# Changing a minibinder against YbaQ

The target is the HTH-type transcriptional regulator YbaQ from Sulfurospirillum diekertiae.

Target sequence: MKMMHREPTHPGVFLEEDYFKPLGLTHEEAAKLLGIDISMLEALLQKELRVSQELAMRLERVFKTEWEFWVNAQRAYDVWRQNQINTNTKV

Starting binder: QVDLDEIKVFKNLYIQLRKDNKKSPLSPKQKLKRVERILDYLKDDVEYYKEKLKESNEKDKEIKKLLKEFEELYKEFKKMRDEVKKKVKKQ

In silico complex, binder last:
Amino acid sequence: MKMMHREPTHPGVFLEEDYFKPLGLTHEEAAKLLGIDISMLEALLQKELRVSQELAMRLERVFKTEWEFWVNAQRAYDVWRQNQINTNTKV
Amino acid sequence: QVDLDEIKVFKNLYIQLRKDNKKSPLSPKQKLKRVERILDYLKDDVEYYKEKLKESNEKDKEIKKLLKEFEELYKEFKKMRDEVKKKVKKQ
């Protein structure tokens, strides 16, 4: 049993709860700061878009949390999600 | 691997929150809320690995290493919470 016992926090959840909300940023303002489309940001916040290394470096530049944090959080979520898909499809 | 990635995520967060003085507009109350959420995750992780270690009759070296990592992280974030709580009370 190599599956994580809990859902890892997706980078989008960190962004919403730890950055946007405390800083009073609307999603429109955040998308502008990051230089991405608001639709891309919304997908990220819904756990539907992955944080690439390029996006992670933008997040570091804007929010000062190292790009490795964002990539590590995304990788943990990706592996967890794949394990959930495999478990659910093999009853 | 997911557990190792989560350990890296928490270490990244610890370093960031330690540096986070004049470069973050977070109030002490906002910082406290973030640290308490992190502690809730770490508490669940520690309890999970303690249970798994008992199930292995205390012999699983990999679980011992993971438990040690999560316990140390829990300890460090608990110290940070206590420090931040003092700042909140001095308001």

All structures here are models, and every statement about binding is a prediction drawn from them, not a measurement.

## Helix 3 and the charged contacts

The first mutant is K86E, on binder helix 3, where the lysine has no lasting contact with the target. Computed binding stays about level. The glutamate finds no partner either, so the charge reversal is probably too far away to matter. The starting design remains the running best.

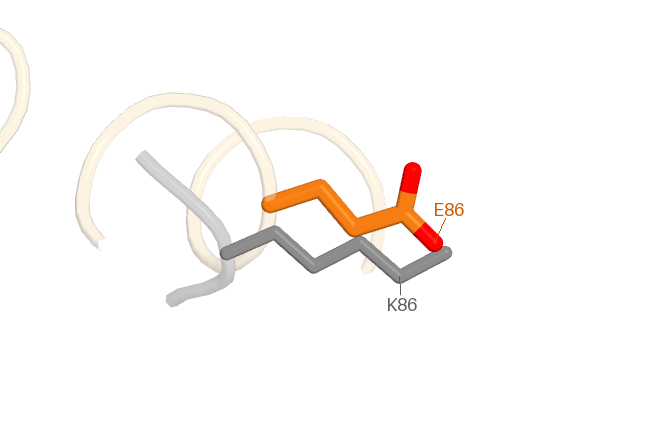
Binder change K86E, with the old side chain gray and the new one orange; target residues are blue in these close-ups, but none is near enough to appear here. Here and below, any dashes link polar atoms that lie close in one sampled model; some don't hold up in repeat predictions, and the text doesn't count them.

Next comes E6R+R34H. Binder E6, on helix 1, lies against target M4, R6 and P8 and forms a salt bridge with that arginine, while binder R34, on helix 2, pairs with target D18. Computed binding goes down sharply, and the model cannot place the binder with confidence. One change would set a positive charge against target R6, and the other gives target D18 a shorter, mostly neutral partner. Either could be responsible, and both are dropped.

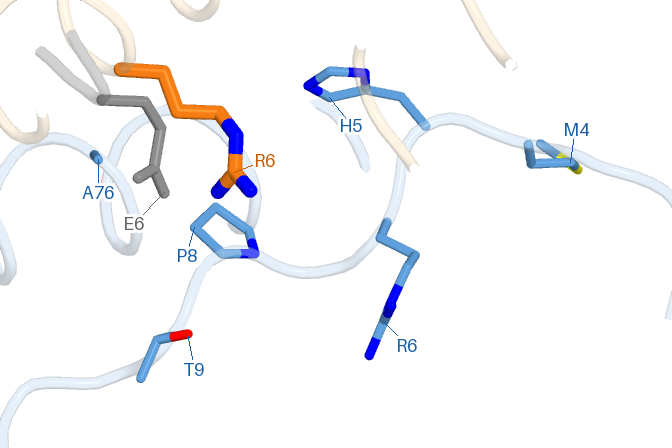
Binder change E6R, shown with target M4, H5, R6, P8, T9 and A76.

## The hydrophobic patch and target D18

V9I alters a helix 1 valine that nestles among target F14, F69, N72 and A73. Computed binding goes down a long way, with no reliable docked arrangement to inspect. Isoleucine is just as hydrophobic and only one carbon larger, so I suspect the site has no room to spare. The valine stays.

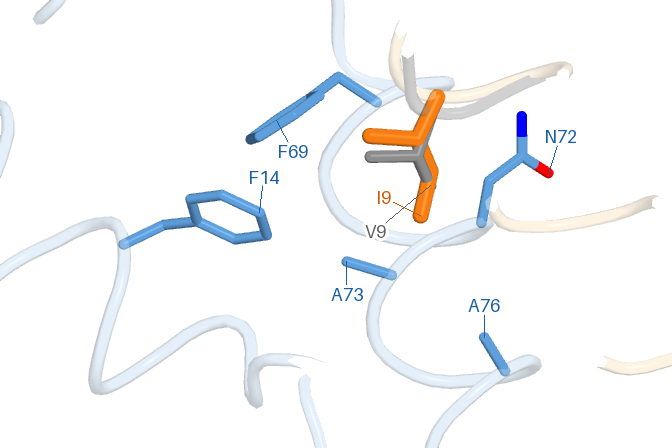
Binder change V9I beside target F14, F69, N72, A73 and A76.

R34N changes only the binder arginine that lies against target D18 and pairs with its charge. Again computed binding goes far down, and the binder's placement is uncertain. Asparagine has neither the reach nor the charge of arginine, which suggests that this salt bridge helps hold helix 2 in place. Binder R34 is retained.

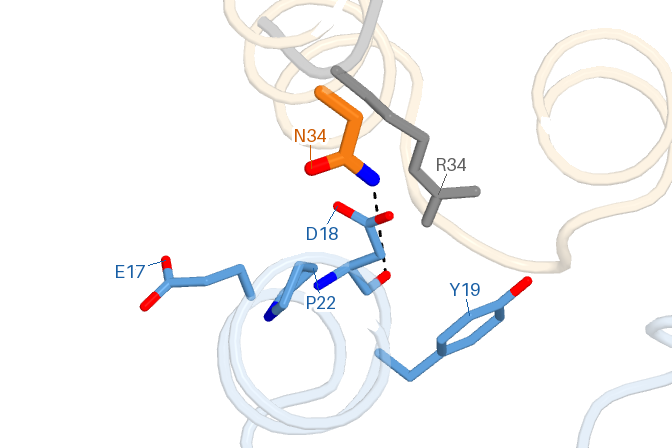
Binder change R34N near target E17, D18, Y19 and P22.

## The binder loop and helix 2

K19R+L26I makes two changes in the loop after helix 1. Binder K19 only grazes target E66, and binder L26 rests on target P22. Computed binding goes up, and this mutant becomes the running best. Binder R19 now forms a salt bridge with target E66, while I26 just brushes target D18, P22 and L23. Binder Q16 also gains a hydrogen bond to target Y19. Arginine's long reach and broad charged tip offer a plausible explanation, but the two changes are never tested apart, so neither can take the credit.

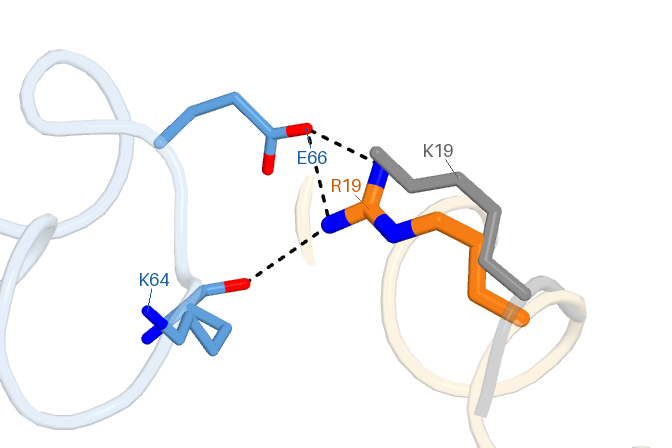
Binder change K19R with target K64 and E66.

In Y41E, the residue replaced is a helix 2 tyrosine that leans on target R6. Computed binding goes up, making this the running best. The glutamate still lies against target R6 and adds a hydrogen bond to target T9. That bond, along with a negative charge near the arginine, apparently outweighs two losses: binder V2 leaves target M4, and binder Q16 gives up its bond to target Y19.

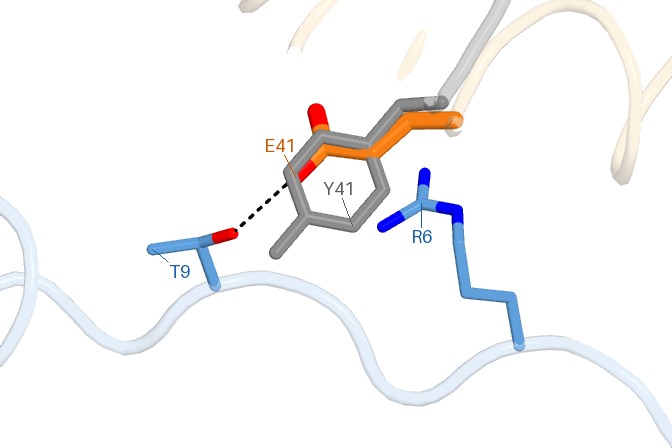
Binder change Y41E with target R6 and T9.

R37E+E41Y reverses the charge of binder R37, another salt bridge partner of target D18, and restores tyrosine where binder E41 touches target R6 and T9. The result is a large drop in computed binding. Binder E37 sits near the like charge of target E17, Y41 lacks the bond to target T9, and the binder shifts, with its V2 leaving target W80 and its D5 leaving target R75 and A76. The drop exceeds the earlier gain from Y41E, so repulsion at position 37 probably contributes. Neither change is kept.

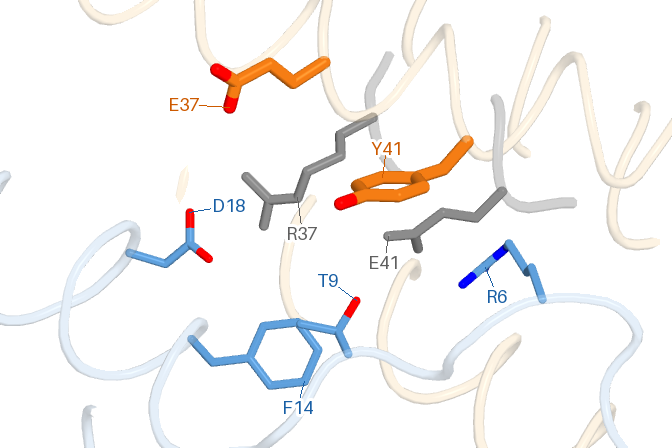
Binder changes R37E+E41Y among target R6, T9, F14 and D18.

Farther along helix 2, Y49L replaces a tyrosine that hydrogen bonds to target H5 in the running best. Computed binding goes down steeply, and no trustworthy complex emerges. Leucine cannot make that bond, though the ring may also support the binder's own fold, and the model cannot separate these explanations. The tyrosine stays.

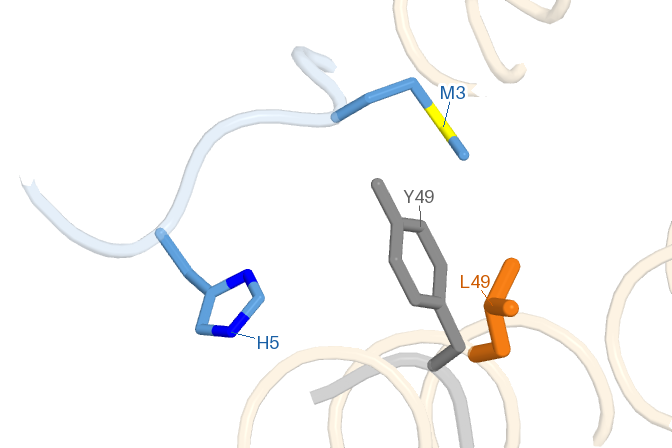
Binder change Y49L next to target M3 and H5.

## Along helix 1

D5Y replaces a binder aspartate that touches target R75 and A76 and forms a salt bridge with the arginine. Computed binding goes up, and the tyrosine joins the running best. Its ring spreads across target N72, R75, A76 and V79. Binder N12 trades its hydrogen bond to target N72 for one to target E66, binder Q16 regains target Y19, and binder K8 no longer sits close to the like charge of target R75. Covering this helical face seems to be worth more than the exposed ion pair.

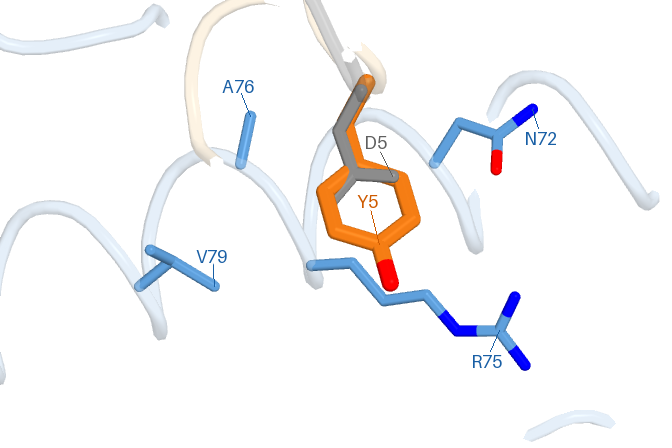
Binder change D5Y with target N72, R75, A76 and V79.

Q16Y+Q30E changes two binder glutamines. Q16 hydrogen bonds to target Y19 and touches target T65, while Q30, on helix 2, rests on target P22. Computed binding goes down, so both glutamines stay. Binder Y16 lies against target K64 and T65 without the bond to Y19, and binder E30 still touches target P22. Elsewhere some contacts form, but binder Y5 loses target N72 and binder Y48 loses target M3 and M4. The missing bond could matter, as could a new negative charge on the side facing target D18.

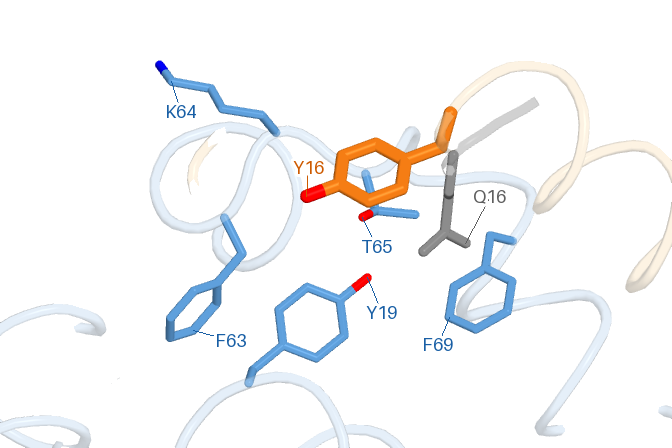
Binder change Q16Y among target Y19, F63, K64, T65 and F69.

V9T returns to the binder valine held by target F14, F69, N72 and A73, swapping a methyl for a hydroxyl. Computed binding goes down heavily, and the change is discarded. The binder slides so that T9 meets target R75 and A76, while binder V2 loses target V79 and W80. Threonine has nearly the shape of valine, so polarity is the likely problem. Together with V9I, this suggests a site selective for both size and hydrophobicity.

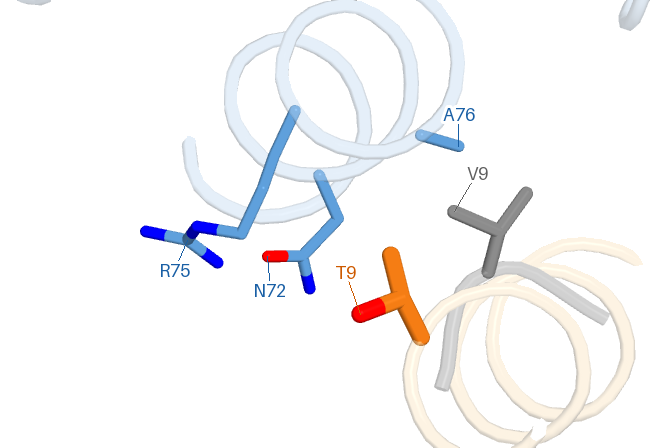
Binder change V9T, with the old binder laid onto the new pose, near target N72, R75 and A76.

## Helix 3 and the polar rim

K78E reverses another helix 3 lysine that makes no persistent target contact. Computed binding is essentially unchanged, and the running best stands. The glutamate also stays clear of the target, consistent with this helix serving mainly as scaffold.

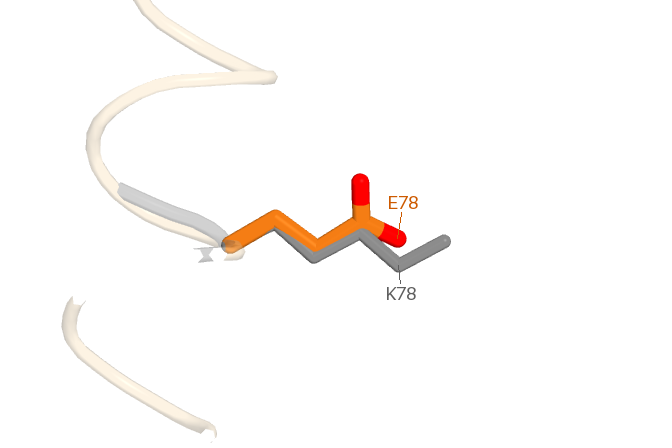
Binder change K78E, with no target residue close enough to draw.

E6H replaces the binder glutamate that pairs with target R6 and now touches target P8 and A76. Down goes computed binding, by a wide margin. The histidine keeps only the contact with target P8, and binder N12 switches from target E66 back to N72. A mostly neutral ring cannot balance the arginine's charge, which probably explains this result and fits the earlier one for E6R+R34H. The glutamate stays.

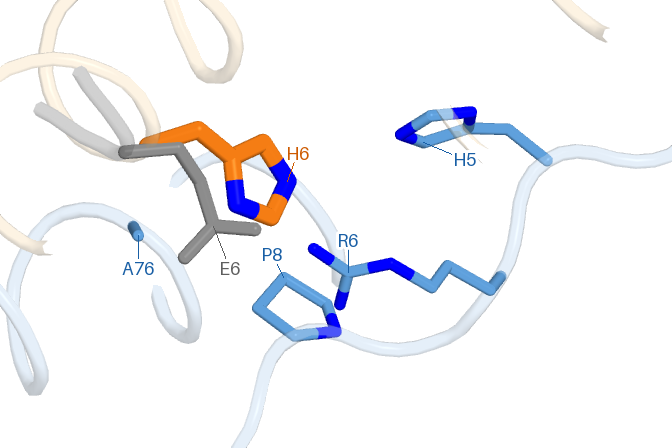
Binder change E6H with target H5, R6, P8 and A76.

Q16F+E55D combines a change at the binder glutamine touching target Y19 and T65 with one at binder E55, a helix 2 residue with no regular target partner. Computed binding goes down markedly, and neither is carried forward. Binder F16 makes only glancing contact with target Y19 and T65, binder D55 skims target M1, and binder N12 loses its bond to target E66. Both mutants with a ring at position 16 lose the hydrogen bond to target Y19, which argues for glutamine, although each carries a second change.

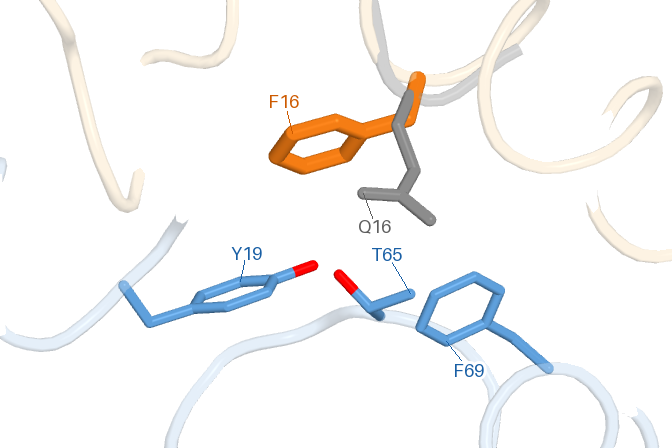
Binder change Q16F with target Y19, T65 and F69.

N12L replaces the binder asparagine that hydrogen bonds to target E66 and lies on target F69. Computed binding holds roughly steady, so the running best keeps asparagine. The leucine rests against target E66, E68 and F69, while binder Y5 loses target N72. The added nonpolar contact may roughly repay what is lost.

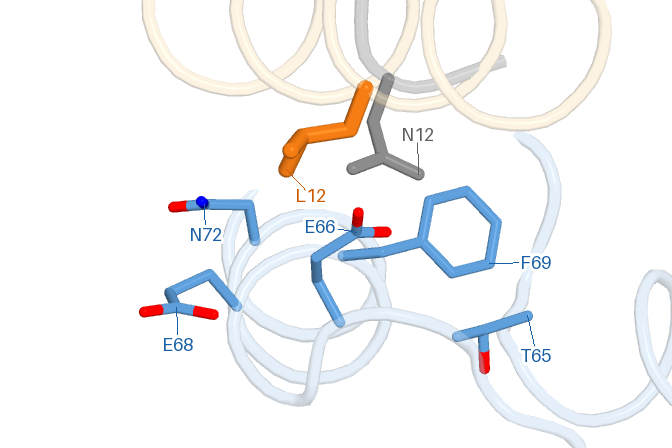
Binder change N12L among target T65, E66, E68, F69 and N72.

## The aromatic pair F14 and F69

V9T+L13A changes binder V9, held by target F14, F69, N72 and A73, together with binder L13, which covers the same phenylalanines. Computed binding goes down a great deal, and both changes are dropped. The binder shifts, putting T9 against target R75, A76 and V79 and leaving A13 only faintly touching target N72 and A76. Neither residue now covers the aromatic pair. V9T alone already causes a large drop, so the cost of L13A itself is unknown.

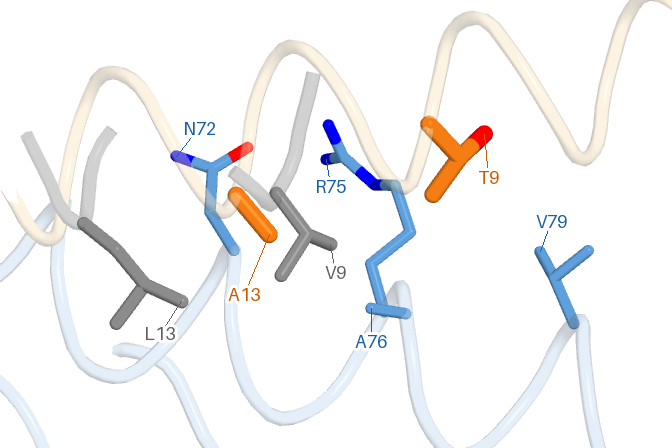
Binder changes V9T+L13A, with the old binder laid onto the new pose, near target N72, R75, A76 and V79.

## What YbaQ wants from a binder

The best design overall carries D5Y+K19R+L26I+Y41E. Its computed binding is far above that of the start, and its interface is predicted with confidence.

Final binder: QVDLYEIKVFKNLYIQLRRDNKKSPISPKQKLKRVERILDELKDDVEYYKEKLKESNEKDKEIKKLLKEFEELYKEFKKMRDEVKKKVKKQ

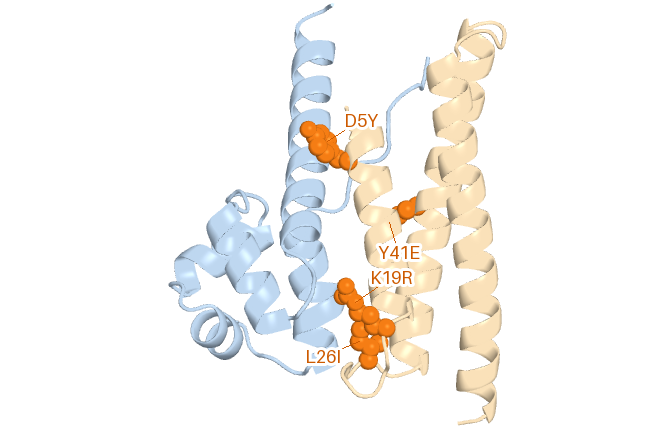
The whole final complex, with the target pale blue, the binder pale orange and side chains that differ from the start as orange spheres.

The predictions favor a closely fitted hydrophobic center on binder helix 1. Position 9 does best as valine against target F14 and F69, with binder L13 beside it. Tyrosine suits position 5, covering the target helix from N72 to V79, while binder V2 reaches target W80.

Around that center, the models favor complementary charges: binder E6, E41 and D45 near target R6, and binder R34 and R37 facing target D18. Binder R19 pairs with target E66, though its benefit is seen only together with L26I. Glutamine looks preferable at binder position 16, and tyrosine at 49. Position 12 accepts asparagine or leucine, and positions 78 and 86 tolerate charge reversal.

The predictions argue against a larger or more polar residue at binder position 9, against giving up the charges at 6 and 34, and against leucine at 49. Less firmly, because the evidence comes from paired changes, they also disfavor an acid at 37 and an aromatic ring at 16.